Substitutions in a minibinder against a gamma-glutamylcyclotransferase family protein

The target is a gamma-glutamylcyclotransferase family protein from Oceanospirillales.

Target sequence: MLYFAYGSNMSLPRLLARLPEVNYLGPAELQGYQLRFHKKGTDGSAKGDALYTGNKQDRVYGVLYELSPQLKSRLDGIEDAGVGYETVPVTVLDKFGRKCRACTYVALQIDCSLQPYDWYMTHVLYGAQAAGLPQQYIKRIRQYAAVPDPNDLRTAREQRLYRQSDLDRFVFMKTGTMAERHCL

The site is mostly helical. It comprises the target's loop residue Asn151, the following helix with Asp152, Leu153, Arg154, Ala156, Arg157 and Arg160, and, earlier in the chain, Arg74 and Ile78. The binder has three helices and 63 residues, so any higher residue number belongs to the target.

Starting binder: QSSYLTPEEQAAEAEEYREIAREMLAKDPGRKRIRRVLDALNAGEDAYDVLYGFDDDDDDDDD

A model of the two together, with the target as the first chain:
């Protein structure tokens, strides 16, 4: 089955740390949705969401994976499906412009007062760059306000997936507010 | 949830955190929280409560 990832799972190293033997198919786009960082995380941070808007000019970029039913079931456990996220069917455009039926995760619990941790945004940016997503899309993600994780053991572990040269490209110590509204 | 990890994956995660904690203590031996985490991991205790329990009141992975 096809799985559309638009958050930290766009990073193949991150997904392989959780799901060995995934089949990476490349970039895709989901029309009628906007990327938000407003899903309530259990670690006190915001995680990514694909917010349905129905606006044909809106889109979320991401990557496609092919998963076995067993790997999908394991991913549902990792994503806490039915509690934090729900699995929904979507139609995406692959890198050849072909319509593909896939599943994705959308937020069930939203908290617009939360901000993503820097290490979470590093996974998102790494995956987006590795997939060759549009540069203006990556620029908007890089400008998104993120905060340091108060648990520096967790930060260190999350960052060990990457070489220092990769971390240097994505480290942004911006604490300032970017202009995009996250909740209405 | 650690319930999605195999026993081998749980052991690897614990060893990774021990390595990180040792590196942090080598740089700053006065880190009392990091020492407690390392001691709990070395004792085979459920380090989740030590690693994550102060950060999130919603955390219920205590099994």
């Amino acid at each position: 089955m096809l799985y559309f990832a638009y958050g930290s799972n766009m990073s193949l190293p991150r997904l392989l740390a959780r799901l060995p033997e995934v089949n990476y198919l490349g970039p895709a786009e989901l029309q009628g949705y906007q990327l938000r960082f407003h899903k309530k995380g259990t670690d006190g941070s915001a995680k990514g969401d694909a917010l349905y808007t129905g606006n044909k000019q809106d889109r979320v970029y991401g990557v496609l994976y092919e998963l076995s039913p067993q790997l999908k079931s394991r991913l549902d456990g990792i994503e806490d499906a039915g509690v934090g996220y729900e699995t929904v069917p979507v139609t995406v455009l692959d890198k050849f412009g072909r319509k593909c039926r896939a599943c994705t995760y959308v937020a069930l619990q939203i908290d617009c007062s939360l901000q993503p941790y820097d290490w979470y945004m590093t996974h998102v940016l790494y995956g987006a760059q590795a997939a060759g997503l549009p540069q203006q899309y990556i620029k908007r993600i890089r400008q998104y306000a993120a905060v340091p994780d108060p648990n520096d053991l967790r930060t260190a572990r999350e960052q060990r997936l990457y070489r220092q040269s990769d971390l240097d490209r994505f480290v942004f110590m911006k604490t300032g507010t970017m202009a995009e509204r996250h909740c209405l | 949830q650690s319930s999605y990890l195999t026993p081998e994956e749980q052991a690897a995660e614990a060893e990774e955190y021990r390595e990180i904690a040792r590196e942090m203590l080598a740089k700053d031996p006065g880190r009392k929280r990091i020492r407690r985490v390392l001691d709990a991991l070395n004792a085979g205790e459920d380090a989740y409560d030590v690693l994550y329990g102060f950060d999130d009141d919603d955390d219920d992975d205590d099994d």

All structures and effects here are computed, and none has been confirmed by experiment. Each round alters the best design so far, called the template, and is compared with it.

Round 1. Introducing Tyr17→Glu + Tyr52→Gln into the binder sharply lowers its predicted affinity. In the template, Tyr17 on helix 1 lies against the target's Leu153 and Arg157, and Tyr52 on helix 3 against Arg154. The variant cannot be placed reliably on the target. Losing aromatic surface is a plausible cause, though either substitution could be responsible.

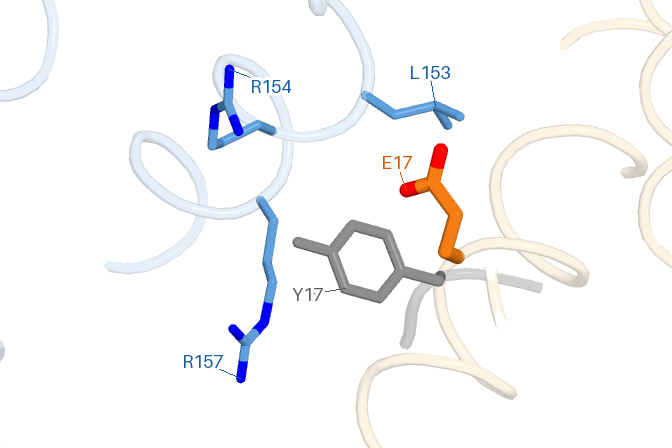
Tyr17→Glu near the target's Leu153, Arg154 and Arg157, overlaid on the template's pose, with the old side chain gray, the new one orange and target residues blue. In every panel, a dashed line is a polar contact in that particular model; the text counts only contacts that most of the models share.

Round 2. Arg33→Met, when placed in the template, shifts predicted binding unfavorably. Arg33 on helix 2 hydrogen-bonds to the target's Asn151 and forms a salt bridge with Asp152. Methionine can do neither, which may be why the variant has no dependable binding mode.

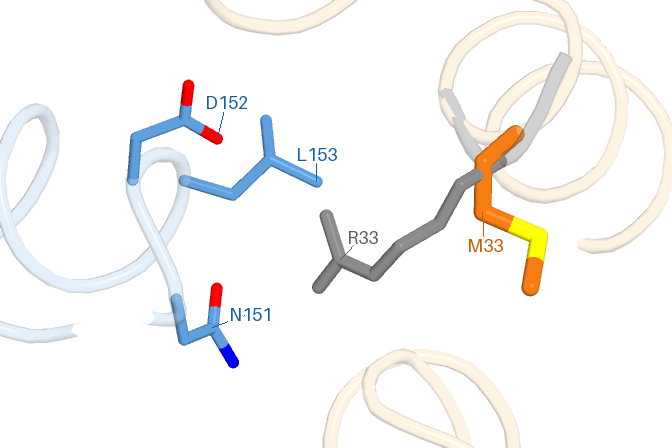
Arg33→Met beside the target's Asn151, Asp152 and Leu153.

Round 3. Per the model, Tyr4→Lys probably leaves recognition of the target intact. Tyr4, in the N-terminal loop, touches the target's Ile78 and makes a backbone hydrogen bond to Arg74. Lysine keeps no lasting contact, so this edge of the interface appears to contribute little. The template keeps Tyr4, since ties are not carried forward.

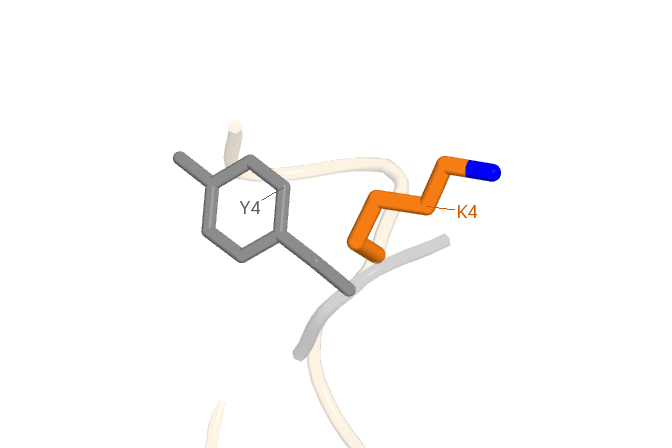
Tyr4→Lys, with the old binder overlaid on the new pose.

Round 4. The Ile20→Met + Asp56→Ile variant's modelled grip is much looser than before. Ile20 on helix 1 nestles among the target's Leu153, Ala156, Arg157 and Arg160, while Asp56 on helix 3 has no regular partner. No trustworthy complex emerges. I suspect that flexible methionine fits worse than branched isoleucine, but the loss of Asp56's charge could also matter.

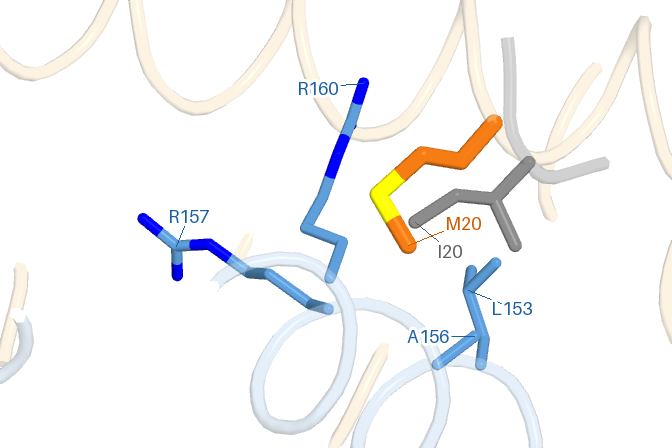
Ile20→Met among the target's Leu153, Ala156, Arg157 and Arg160.

Round 5. With Arg22→Glu + Met24→Ile included, the binder is expected to track the template closely. Both sit on helix 1, where position 22 stays clear of the target with either charge. Met24 touches the target's Asp152 and Leu153, whereas the shorter isoleucine reaches only Leu153. Arg33 also loses its salt bridge to Asp152, so that bridge alone probably does not explain round 2.

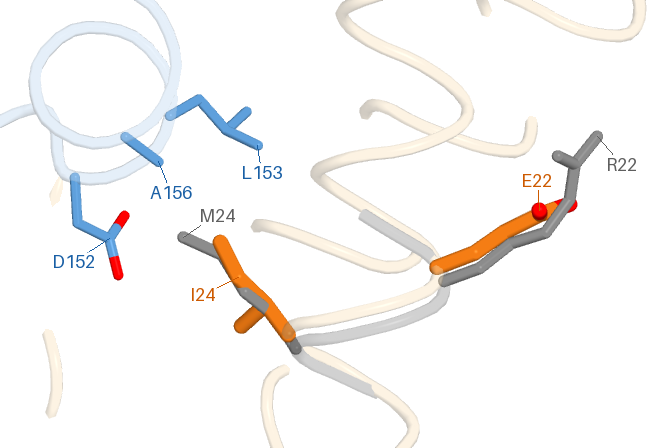
Arg22→Glu + Met24→Ile, with the target's Asp152, Leu153 and Ala156.

Round 6. Introducing Asp58→Glu keeps predicted affinity about level. The substitution lengthens a side chain in the acidic C-terminal tail while preserving its charge, and neither residue settles against the target.

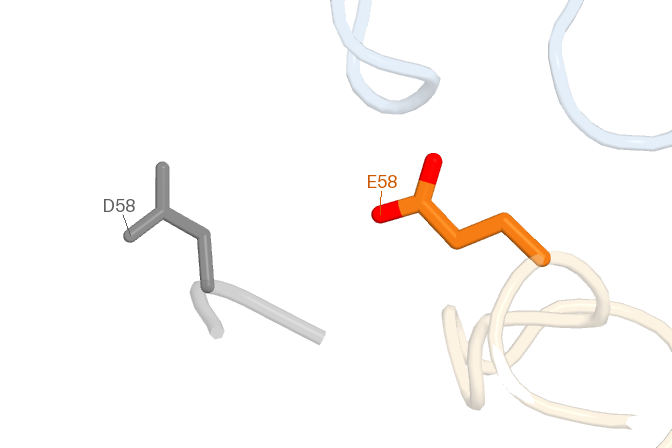
Asp58→Glu, with the old binder overlaid on the new pose.

Round 7. Placed in the template, Gln1→Lys + Glu13→Gln shifts computed binding for the worse. The N-terminal residue has no stable partner before or after. Glu13 on helix 1 rests against the target's Arg157 and pairs with its charge, while glutamine keeps the contact but loses the salt bridge. That is the likelier cause, although both substitutions make the binder less negative toward an arginine-rich site.

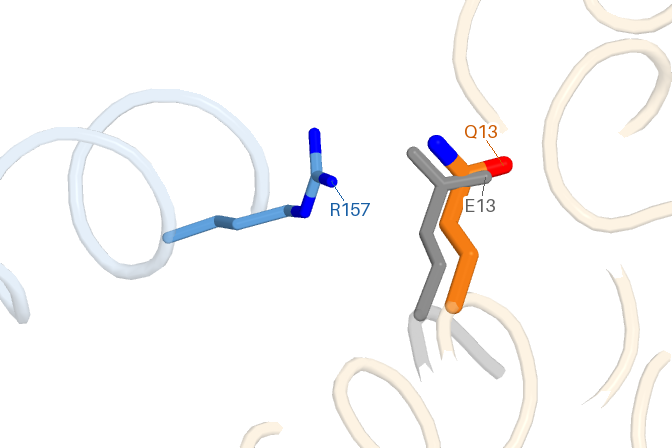
Glu13→Gln next to the target's Arg157.

Round 8. According to the model, Met24→Phe + Tyr52→Lys probably enhances recognition. Phe24 retains methionine's contacts with the target's Asp152 and Leu153 and adds Ala156, while Lys52 gives up tyrosine's contact with Arg154. Elsewhere, Phe54 on helix 3 comes to rest on Asn151 and Leu153, and the Arg33 salt bridge disappears. Fuller nonpolar cover around Leu153 may explain the gain, but neither substitution is tested alone. Both enter the template.

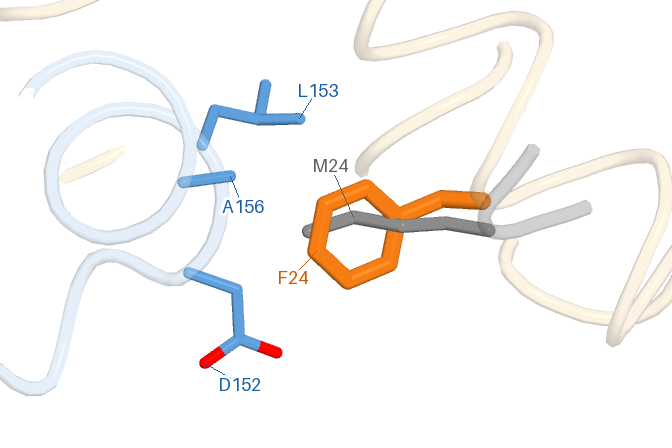
Met24→Phe against the target's Asp152, Leu153 and Ala156.

Round 9. The Tyr17→Glu + Ala21→Ser variant's predicted hold is far weaker than the template's. On helix 1, Tyr17 covers the target's Leu153 and Arg157, and Ala21 just grazes Leu153. The variant has no convincing placement. Both replacements are more polar and would poorly suit a leucine neighbor, and the resemblance to round 1 casts suspicion on Glu17.

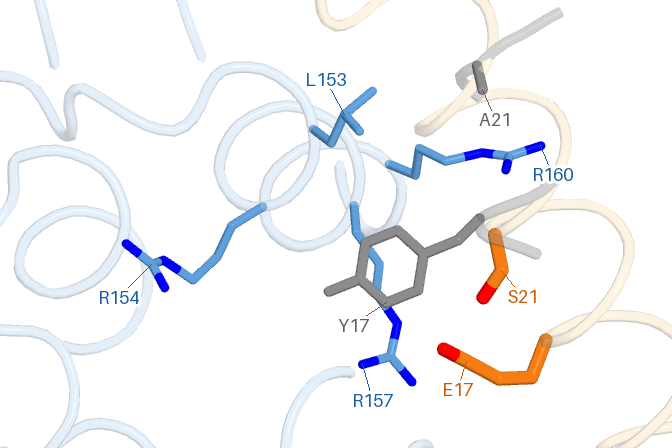
Tyr17→Glu + Ala21→Ser overlaid on the template's pose, near the target's Leu153, Arg154, Arg157 and Arg160.

Round 10. With Phe54→Tyr included, the binder is predicted to outbind the template by a wide margin. The ring on helix 3 still lies against the target's Asn151 and Leu153, and its new hydroxyl can account for an added hydrogen bond to Asp152. This substitution stands alone, so it earns the credit, probably by adding a polar anchor at no cost in packing. Tyr54 joins the template.

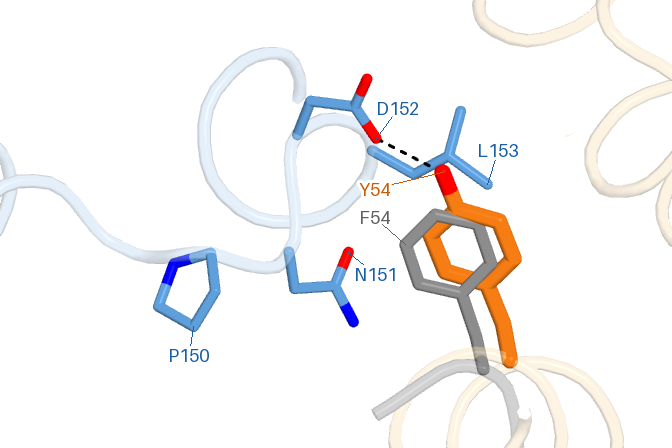
Phe54→Tyr beside the target's Pro150, Asn151, Asp152 and Leu153.

Round 11. Introducing Ala47→Gly + Leu51→Glu greatly reduces predicted affinity. Both are on helix 3, where Ala47 has no persistent target contact and Leu51 presses against the target's Leu153. The modelled complex becomes unreliable. Glutamate would put a charge into a nonpolar cluster, and glycine could loosen the helix, so either may contribute.

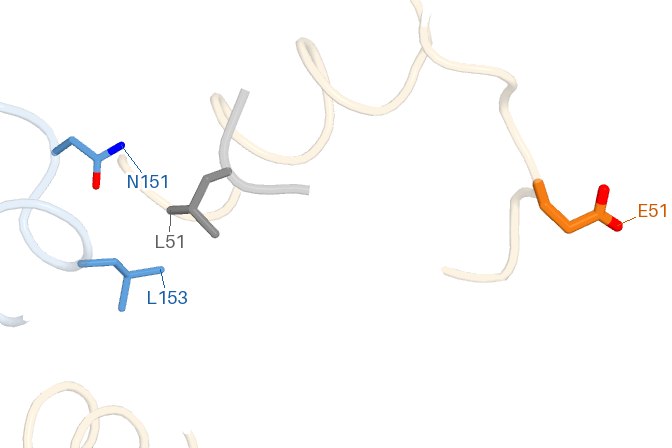
Leu51→Glu overlaid on the template's pose, near the target's Asn151 and Leu153.

Round 12. Asp58→Lys, when placed in the template, leaves computed binding about where it was. This tail position again stays off the target. Together with round 6, that suggests its charge matters little.

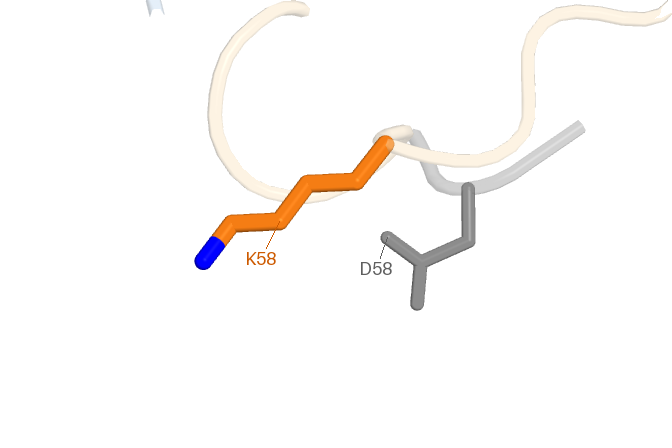
Close-up of Asp58→Lys.

Round 13. Per the model, Tyr4→Val + Tyr17→Glu probably impairs recognition severely. The substitutions remove the rings that meet the target's Ile78 and its Leu153 and Arg157, respectively, and no credible complex results. Position 4 tolerated lysine earlier, whereas Glu17 has accompanied a large drop with each different partner. It is the likely cause, though never isolated. A possible salt bridge to Arg157 seems a poor trade for the ring.

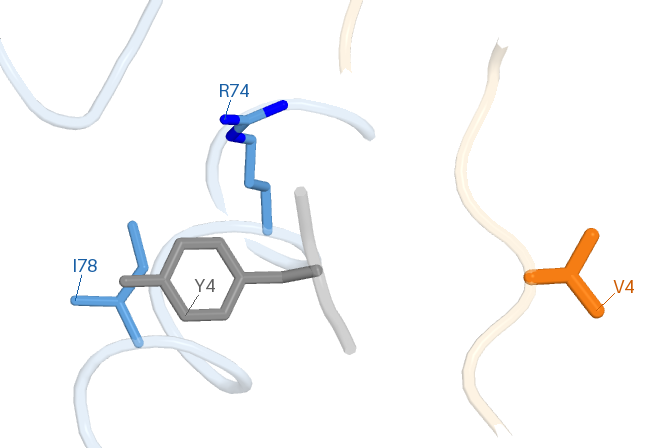
Tyr4→Val overlaid on the template's pose, near the target's Arg74 and Ile78.

Round 14. The Val37→Ala + Asp61→Glu variant's modelled grip is essentially no tighter or looser than before. Val37 on helix 2 contacts the target's Leu153, which alanine only brushes. Position 61 in the tail remains uninvolved. Apparently this side of the cluster can spare some bulk.

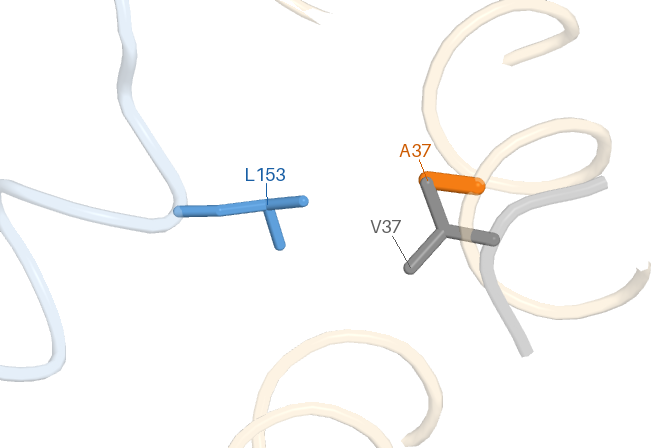
Val37→Ala next to the target's Leu153.

Round 15. With Ile20→Val + Phe24→Met included, the binder is expected to underperform the template. Val20 keeps isoleucine's target neighbors with one carbon fewer, while Met24 retains Asp152 and Leu153 but loses Ala156. Tyr17 gains a hydrogen bond to the target's Arg157, and Glu13 stops lying against that arginine. Thinner packing along helix 1 would fit round 8, though the two substitutions cannot be separated.

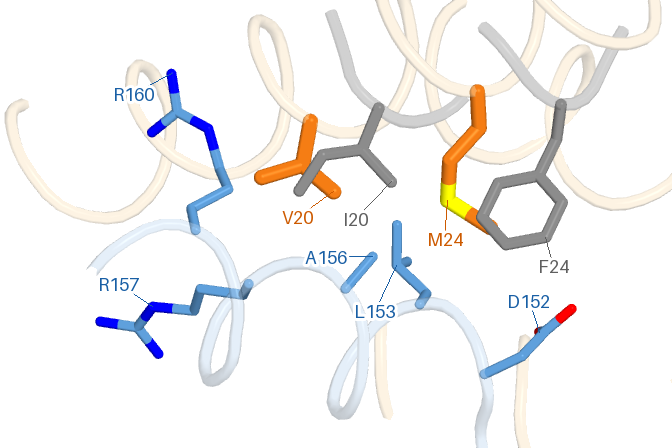
Ile20→Val + Phe24→Met facing the target's Asp152, Leu153, Ala156, Arg157 and Arg160.

Round 16. Introducing Leu5→Met + Ile34→Pro lowers predicted affinity substantially. Loop position 5 skims the target's Arg74 either way, and position 34 on helix 2 still touches Leu153. However, Tyr17 and Leu51 come off Leu153, and Tyr54 loses its hydrogen bond to Asp152. Arg33 regains its salt bridge and meets Leu153, and Tyr4 recovers its backbone bond to Arg74, without making up the loss. Proline lacks a backbone NH and may distort helix 2, disturbing the whole cluster.

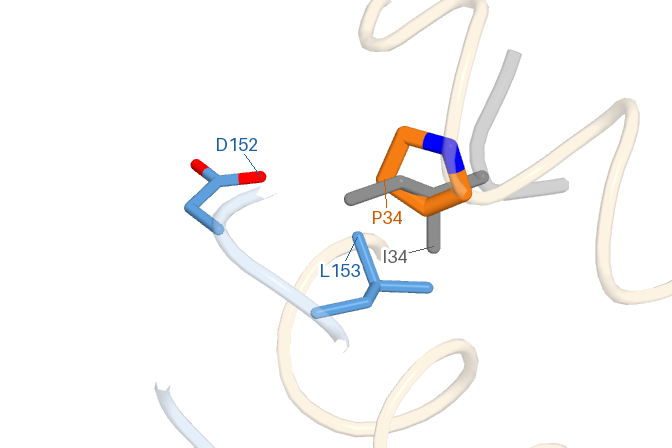
Ile34→Pro near the target's Asp152 and Leu153.

The best design overall is the round 10 template, carrying Met24→Phe + Tyr52→Lys + Phe54→Tyr. It is predicted to bind far better than the starting binder, with a confidently modelled interface.

Final binder: QSSYLTPEEQAAEAEEYREIAREFLAKDPGRKRIRRVLDALNAGEDAYDVLKGYDDDDDDDDD

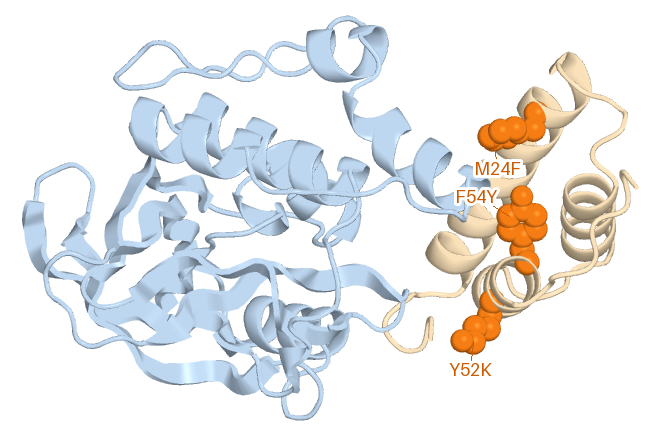
The final complex, with the target pale blue, the binder pale orange and the side chains that differ from the start as orange spheres.

The predictions favor a binder that encloses the target's Leu153 with nonpolar side chains from every helix: Tyr17, Ile20 and Phe24, then Ile34, then Leu51 and Tyr54. The clearest single preference is tyrosine at 54, which combines packing with a hydrogen bond to the target's Asp152. Evidence for a ring at 17 and 24, isoleucine at 20 and leucine at 51 comes from paired substitutions and is less certain.

Around that core, the modelled interface matches charges. The binder's Glu9 pairs with the target's Arg74, Glu13 and Glu16 with Arg157, Glu16, Glu19 and Glu23 with Arg160, Asp55 with Arg154, and Arg31 with Asp152. Of these binder residues, only Glu13 is probed.

The predictions argue against glutamate at 17 or 51, proline at 34, methionine at 33, neutralizing Glu13, and shrinking 20 and 24 together. Binder positions 4, 22, 37, 58 and 61 appear more forgiving.